# Nanobody variants against a Planctomycetaceae dual specificity phosphatase

Target, the catalytic domain of the phosphatase: MRPIIEGLVWVGNARDARSLPQLHHAGIRVVVDLAIDEPAAQLSRDLAYCRFPLMDGAEQSDSMLFLAVATVQECLKGGVPTLVACSGGMSRSPAVVAVAIARWIRD

Starting nanobody (numbered sequentially, not by an antibody scheme): EVQLVESGGGLVQPGGSLRLSCAASGGPISTYVIGWFRQAPGKEREFVAAILSSAGLTAYADSVKGRFTISADNSKNTAYLQMNSLKPEDTAVYYCAKKDRNSPRDWGQGTLVTVSS

All structures and effects on binding described here are computed predictions, and none is a measurement.

## CDR2 and the target's N-terminal strand

The first variant, p.Ile34Val + p.Leu57Thr, is expected to hurt binding. In the starting design, binder Ile34 only grazes target Ile105, while binder Leu57 rests against target Ile4. The shorter, more polar threonine may cover that isoleucine poorly, but the variant cannot be placed reliably and neither substitution is isolated. The starting design remains the incumbent.

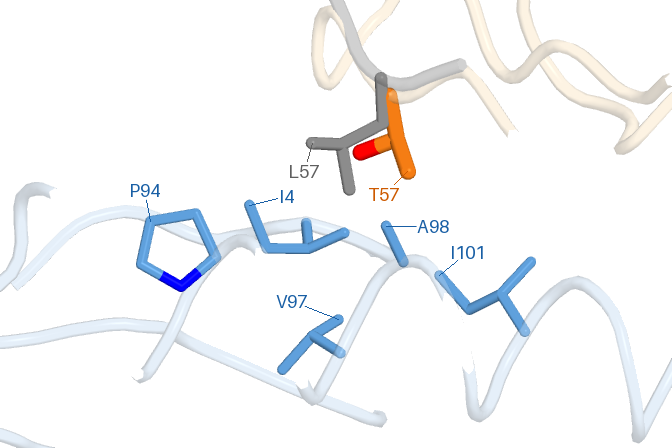
Binder p.Leu57Thr, laid onto the earlier pose near target Ile4, Pro94 and Val97, with the old side chain gray, the new one orange and target residues blue. Only one of the repeated predictions is pictured each time, with dashes for its possible hydrogen bonds; the text follows the consensus of the predictions, so the two can differ.

With p.Leu52Ala + p.Ser54Leu, the change is expected to help greatly. Alanine at binder position 52 keeps the contact with target Ile4 but gives up Ile5. Leu54 reaches target Pro3 and Glu6, whereas the serine only brushed Ile4. Elsewhere, binder Val33 picks up target Ile5, and binder Leu57 gains target Pro94 and Val97. Redistributing bulk may let CDR2 sit closer, though the credit cannot be divided. This variant becomes the incumbent.

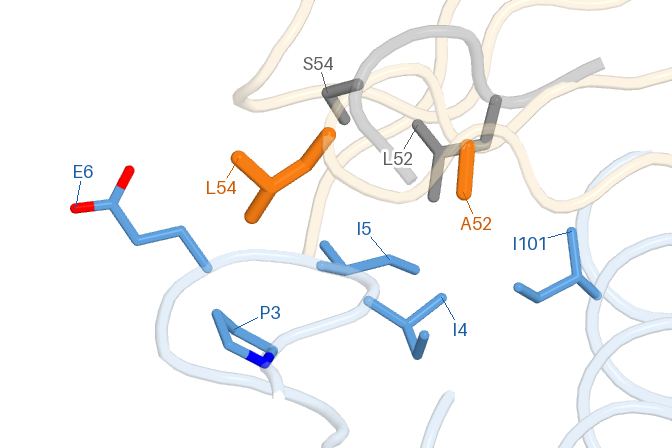
Binder p.Leu52Ala + p.Ser54Leu beside target Pro3, Ile4, Ile5 and Glu6.

## The CDR3 base and the target's C-terminal helix

The pair p.Thr58Met + p.Lys99Leu is expected to hurt severely. Binder Thr58 has only marginal contact with target Ala98. Binder Lys99 lies along target Trp104 and Ile105 and hydrogen-bonds to the Trp104 backbone. Leucine is nonpolar like the lysine stem but has no donor at its tip, a possible cause of the loss. No dependable pose emerges to check this.

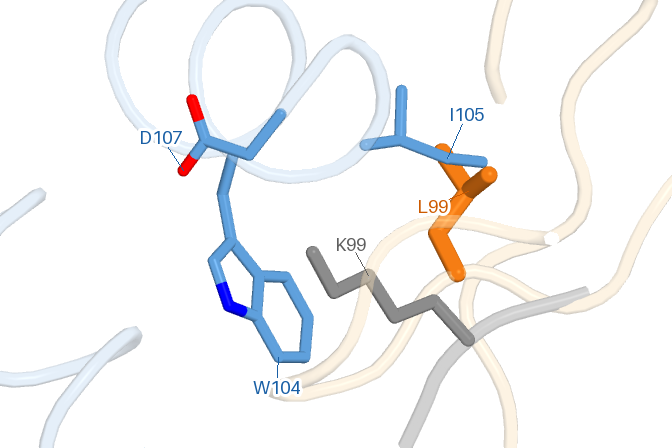
Binder p.Lys99Leu, laid onto the earlier pose near target Trp104, Ile105 and Asp107.

A large penalty is also predicted for p.Lys99Phe + p.Arg101Tyr. Besides the Lys99 contacts, this puts at stake those of binder Arg101, which touches target Leu8 and hydrogen-bonds to the backbone of target Gly7 and Gly79. Stiff aromatic rings may be unable to follow the paths of these flexible, positively charged chains, although the variant's placement is too uncertain to tell.

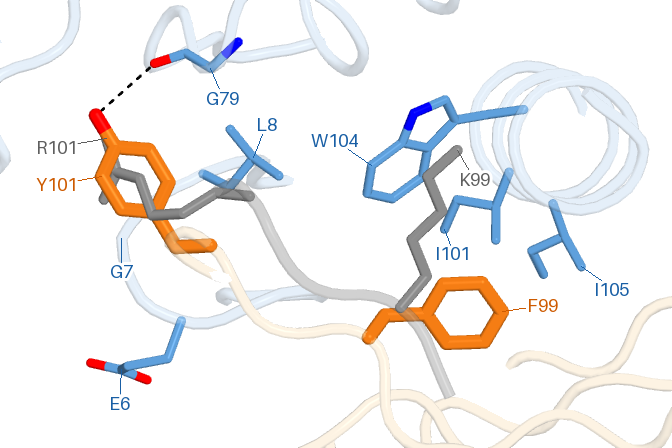
Binder p.Lys99Phe + p.Arg101Tyr among target Gly7, Leu8, Gly79, Trp104 and Ile105.

## CDR1 and CDR2 between strand and helix

Combining p.Tyr32Trp + p.Leu54Ser is expected to hurt. Neither aromatic residue at binder position 32 makes lasting contact with the target. The restored Ser54 trades leucine's packing against target Pro3 and Glu6 for a hydrogen bond to the Ile4 backbone, and binder Arg105 loses its bond to the backbone of target Arg106. Reduced packing is a plausible cause, but an indirect effect of the tryptophan is not excluded.

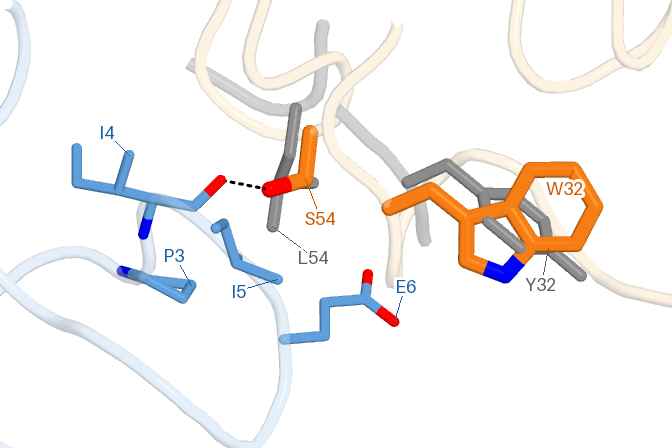
Binder p.Tyr32Trp + p.Leu54Ser, with target Pro3, Ile4, Ile5 and Glu6.

On its own, p.Val33Ala is expected to hurt. Binder Val33 nestles among target Ile5, Ile101, Trp104 and Ile105, and alanine retains only Trp104. Binder Phe47 also parts from target Ala102. New hydrogen bonds between binder Ser30 and target Glu6 do not make up the difference, which suggests that filling this hydrophobic hollow matters more.

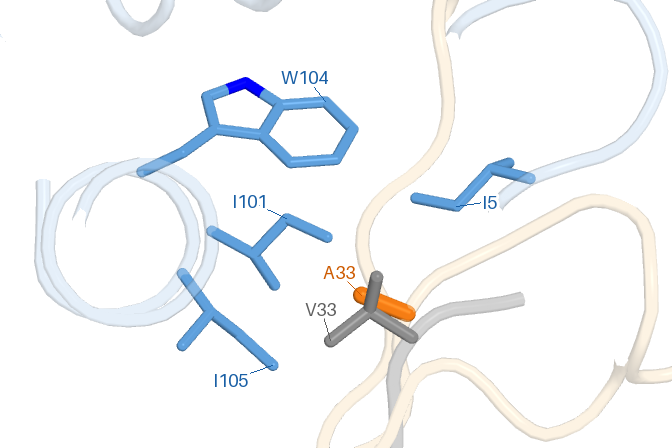
Binder p.Val33Ala facing target Ile5, Ile101, Trp104 and Ile105.

Predicted binding is essentially unchanged by p.Leu54Thr + p.Asp100Asn, so the incumbent stays. Thr54 no longer holds target Pro3 and Glu6, and binder residue 100 only skims target Trp104 as either aspartate or asparagine. Unless the substitutions offset each other, the Leu54 contacts are dispensable here, which cautions against crediting leucine alone for the earlier CDR2 gain.

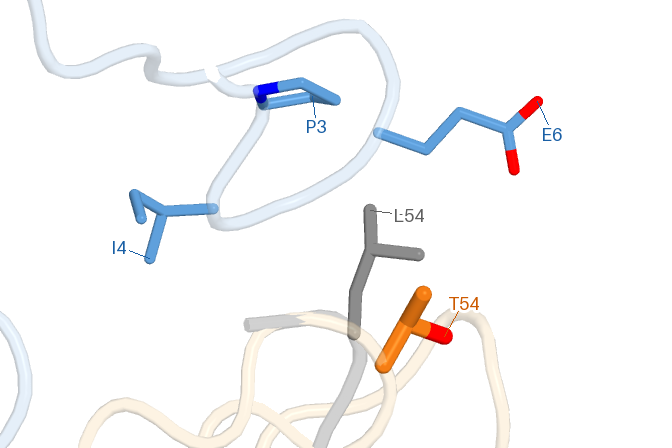
Binder p.Leu54Thr near target Pro3, Ile4 and Glu6.

The variant p.Val33Arg + p.Ala55Phe is expected to hurt badly. It puts a long, charged side chain where valine occupies the hydrophobic hollow, and a large ring where binder Ala55 meets target Ile4. Burying a charge among isoleucines is usually costly, but without a trustworthy pose either substitution could be responsible.

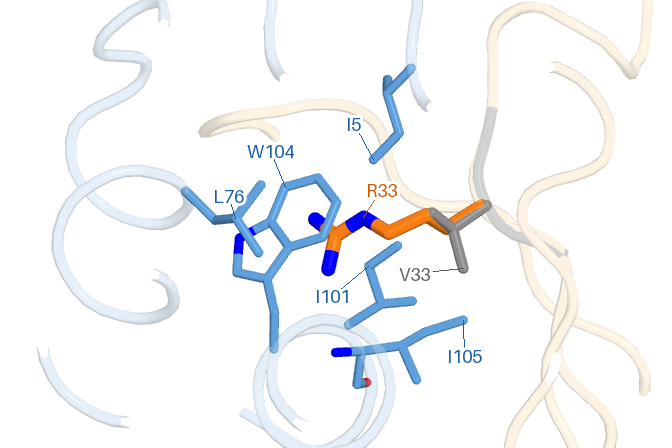
Binder p.Val33Arg, laid onto the earlier pose among target Ile5, Ile101, Trp104 and Ile105.

## Along the helix to its C-terminal end

For p.Ala59Trp + p.Lys99Leu, the prediction is a large loss of binding. Binder Ala59 touches target Ala98, while tryptophan reaches target Ile101, Ala102 and Ile105 in a shifted pose. Leu99 stays against target Trp104 and Ile105 but lacks the backbone hydrogen bond. Binder Thr31 and Arg101 gain contacts with target Glu6 and Gly78, respectively, yet binder Val33 leaves target Trp104 and framework Phe37 leaves target Ile105 and Arg106. The bulky indole may pry the nanobody from its seat.

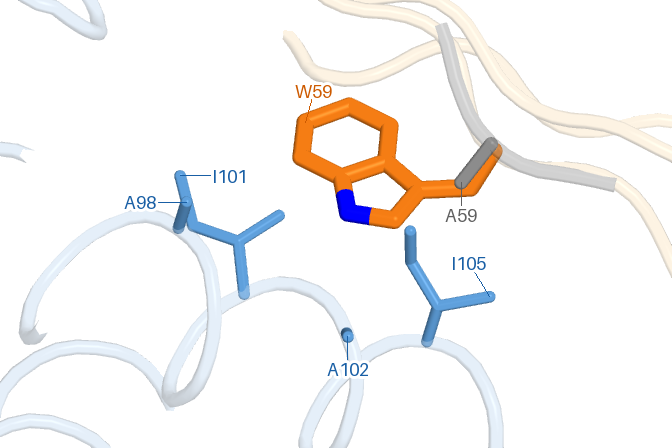
Binder p.Ala59Trp, with the old binder laid onto the new pose, beside target Ala98, Ile101, Ala102 and Ile105.

Introducing p.Val33Met + p.Arg105Tyr is expected to hurt considerably. Methionine is hydrophobic but longer than valine, and may overfill the hollow. Binder Arg105 lies against target Ile105 and hydrogen-bonds to the backbone of target Ile105, Arg106 and Asp107, an arrangement that a single hydroxyl could hardly reproduce. The variant's own contacts cannot be modelled with confidence.

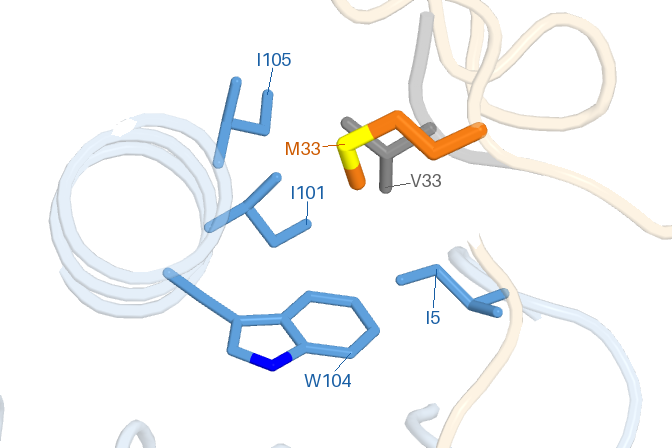
Binder p.Val33Met among target Ile5, Ile101, Trp104 and Ile105.

With valine retained, p.Thr31Arg + p.Arg105Tyr is likewise expected to hurt a great deal. Binder Thr31 only brushes target Ile5, whereas Arg31 meets target Glu6, to which binder Ser30 now hydrogen-bonds. Tyr105 keeps the packing and backbone bond with target Ile105 but loses the bonds to Arg106 and Asp107. Framework Phe37 and Phe47 also lose helix contacts. A helix end exposes carbonyl oxygens that suit arginine, so the tyrosine is the likelier culprit, though it is never tested alone.

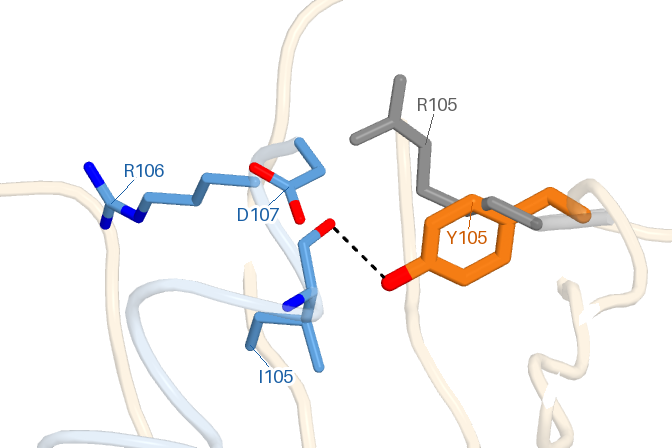
Binder p.Arg105Tyr beside target Ile105, Arg106 and Asp107.

## CDR3 near target Gly79, and the CDR2 tip

Alone, p.Arg101Pro is expected to make little difference, and it is not adopted. Proline gives up arginine's hydrogen bonds to the backbone of target Gly7 and Gly79, keeps target Leu8, and settles against target Gly79 and Trp104. Binder Ser30 and Thr31 also engage target Glu6. The new contacts appear roughly to balance those lost.

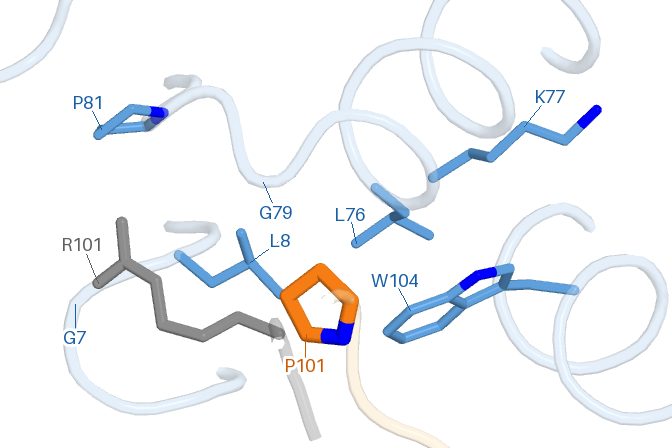
Binder p.Arg101Pro near target Gly7, Leu8, Gly79 and Trp104.

Together, p.Asp100Glu + p.Arg101Pro are expected to help, and this variant becomes the incumbent. Pro101 makes the same contacts as before, binder Ser30 and Thr31 again engage target Glu6, and binder Leu57 slips off target Pro94. Since proline alone is neutral, the glutamate appears to tip the balance in this background. The contacts do not explain why, as Glu100, like aspartate, scarcely reaches target Trp104.

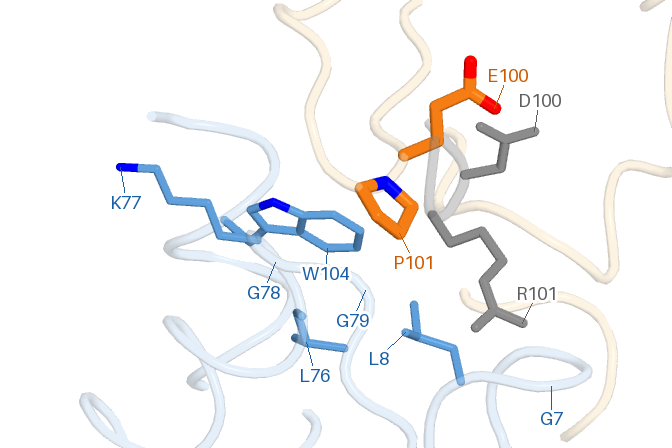
Binder p.Asp100Glu + p.Arg101Pro, with target Leu8, Gly78, Gly79 and Trp104.

The single substitution p.Ala55Gln is expected to help and is carried into the incumbent. Alanine touches only target Ile4. Glutamine keeps that contact, extends to target Arg2 and hydrogen-bonds to the backbone of target Pro3, while binder Leu54 gains target Ile5. An exposed strand plausibly suits a side chain with a stem for packing and an amide for backbone bonding.

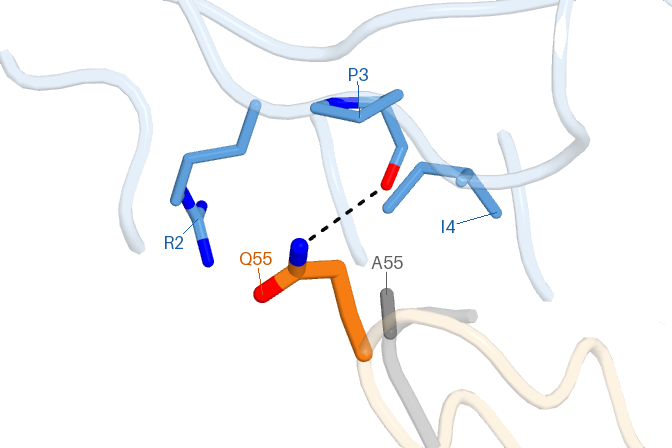
Binder p.Ala55Gln alongside target Arg2, Pro3 and Ile4.

The reversion p.Pro101Arg is expected to hurt sharply. It removes the proline that sits against target Leu8, Gly79 and Trp104, and no reliable pose is found. Arginine and proline were about equal before Glu100 and Gln55 were introduced, so the preference evidently depends on context. The current loop may need proline's rigidity, but the contacts cannot establish this.

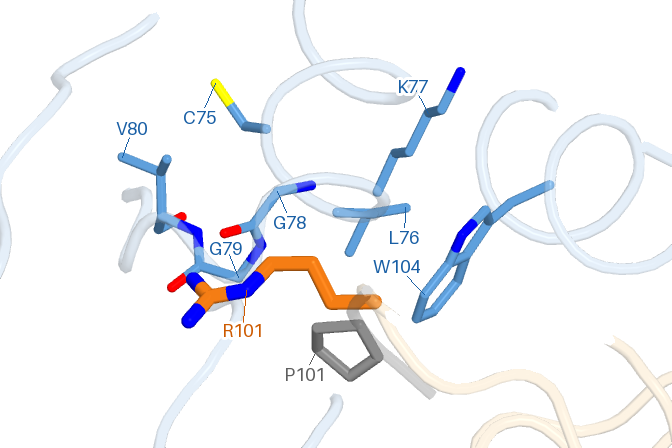
Binder p.Pro101Arg, laid onto the earlier pose near target Leu76, Gly78, Gly79 and Trp104.

## The helix face and the flanking backbone

A steep drop in predicted binding follows p.Ala59Met + p.Lys99Glu. Binder Ala59 lies just at the edge of target Ala98 and Ala102, whereas methionine contacts target Ile4, Val97, Ala98 and Ile101 in a different binding orientation. Binder Lys99, which lies along target Trp104 and Ile105 and now bonds to the Asp107 backbone, becomes a glutamate that only grazes target Val99 and Ala102. Added bulk, a negative charge near the helix's carbonyl-rich end, or both may displace the nanobody.

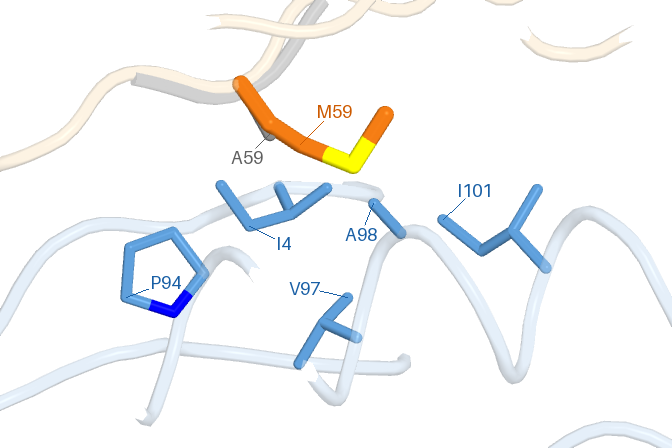
Binder p.Ala59Met, with the old binder laid onto the new pose, near target Ile4, Val97, Ala98 and Ile101.

The variant p.Lys99Ser + p.Asn102Phe is expected to hurt heavily. Serine is probably too short to replace the lysine contacts. Binder Asn102 makes a main-chain hydrogen bond with target Lys77, and both touches target Gly78 and bonds to its backbone, a polar setting that may not accommodate phenylalanine. The pose is too doubtful to separate these effects.

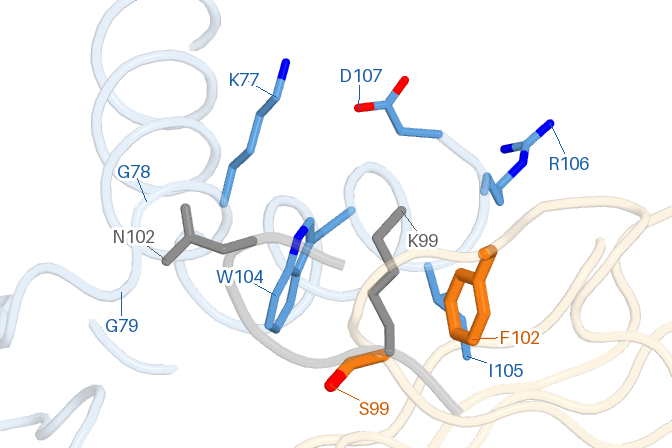
Binder p.Lys99Ser + p.Asn102Phe, laid onto the earlier pose near target Lys77, Gly78, Trp104, Ile105 and Asp107.

## The resulting interface

The best design carries p.Leu52Ala + p.Ser54Leu + p.Ala55Gln + p.Asp100Glu + p.Arg101Pro. Its interface is modelled with confidence, and it is predicted to bind far better than the starting nanobody.

Its sequence is: EVQLVESGGGLVQPGGSLRLSCAASGGPISTYVIGWFRQAPGKEREFVAAIASLQGLTAYADSVKGRFTISADNSKNTAYLQMNSLKPEDTAVYYCAKKEPNSPRDWGQGTLVTVSS

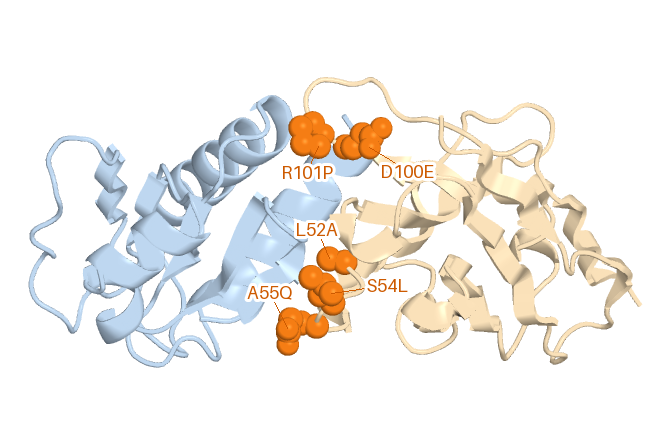
The whole final complex, with the target pale blue, the binder pale orange and side chains that differ from the start as orange spheres.

The predictions favor close-fitting nonpolar contact with the target's helix, particularly Ile101, Trp104 and Ile105. Binder position 33 is best served by compact, branched valine, with framework Phe37 and Phe47 against target Ile105 and Arg106. At the helix end, long, positively charged hydrogen-bond donors are preferred at binder positions 99 and 105, although every replacement there came with a second substitution.

Along the target's strand from Arg2 to Ile5, the favored combination is small Ala52, hydrophobic Leu54 and Leu57, and backbone-bonding Gln55, with position 54 showing some tolerance. Binder Ser30 and Thr31 meet the adjoining target Glu6. Near target Leu8 and Gly79, the predictions favor binder Pro101 accompanied by Glu100, with Asn102 bonding to the target backbone at Lys77 and Gly78.

They disfavor shrinking binder position 33, variants that enlarge positions 33 or 59, loss of Lys99 or Arg105, and arginine at position 101 in the final background. New contacts appear to be worth little when they cost the nanobody its seat on the helix.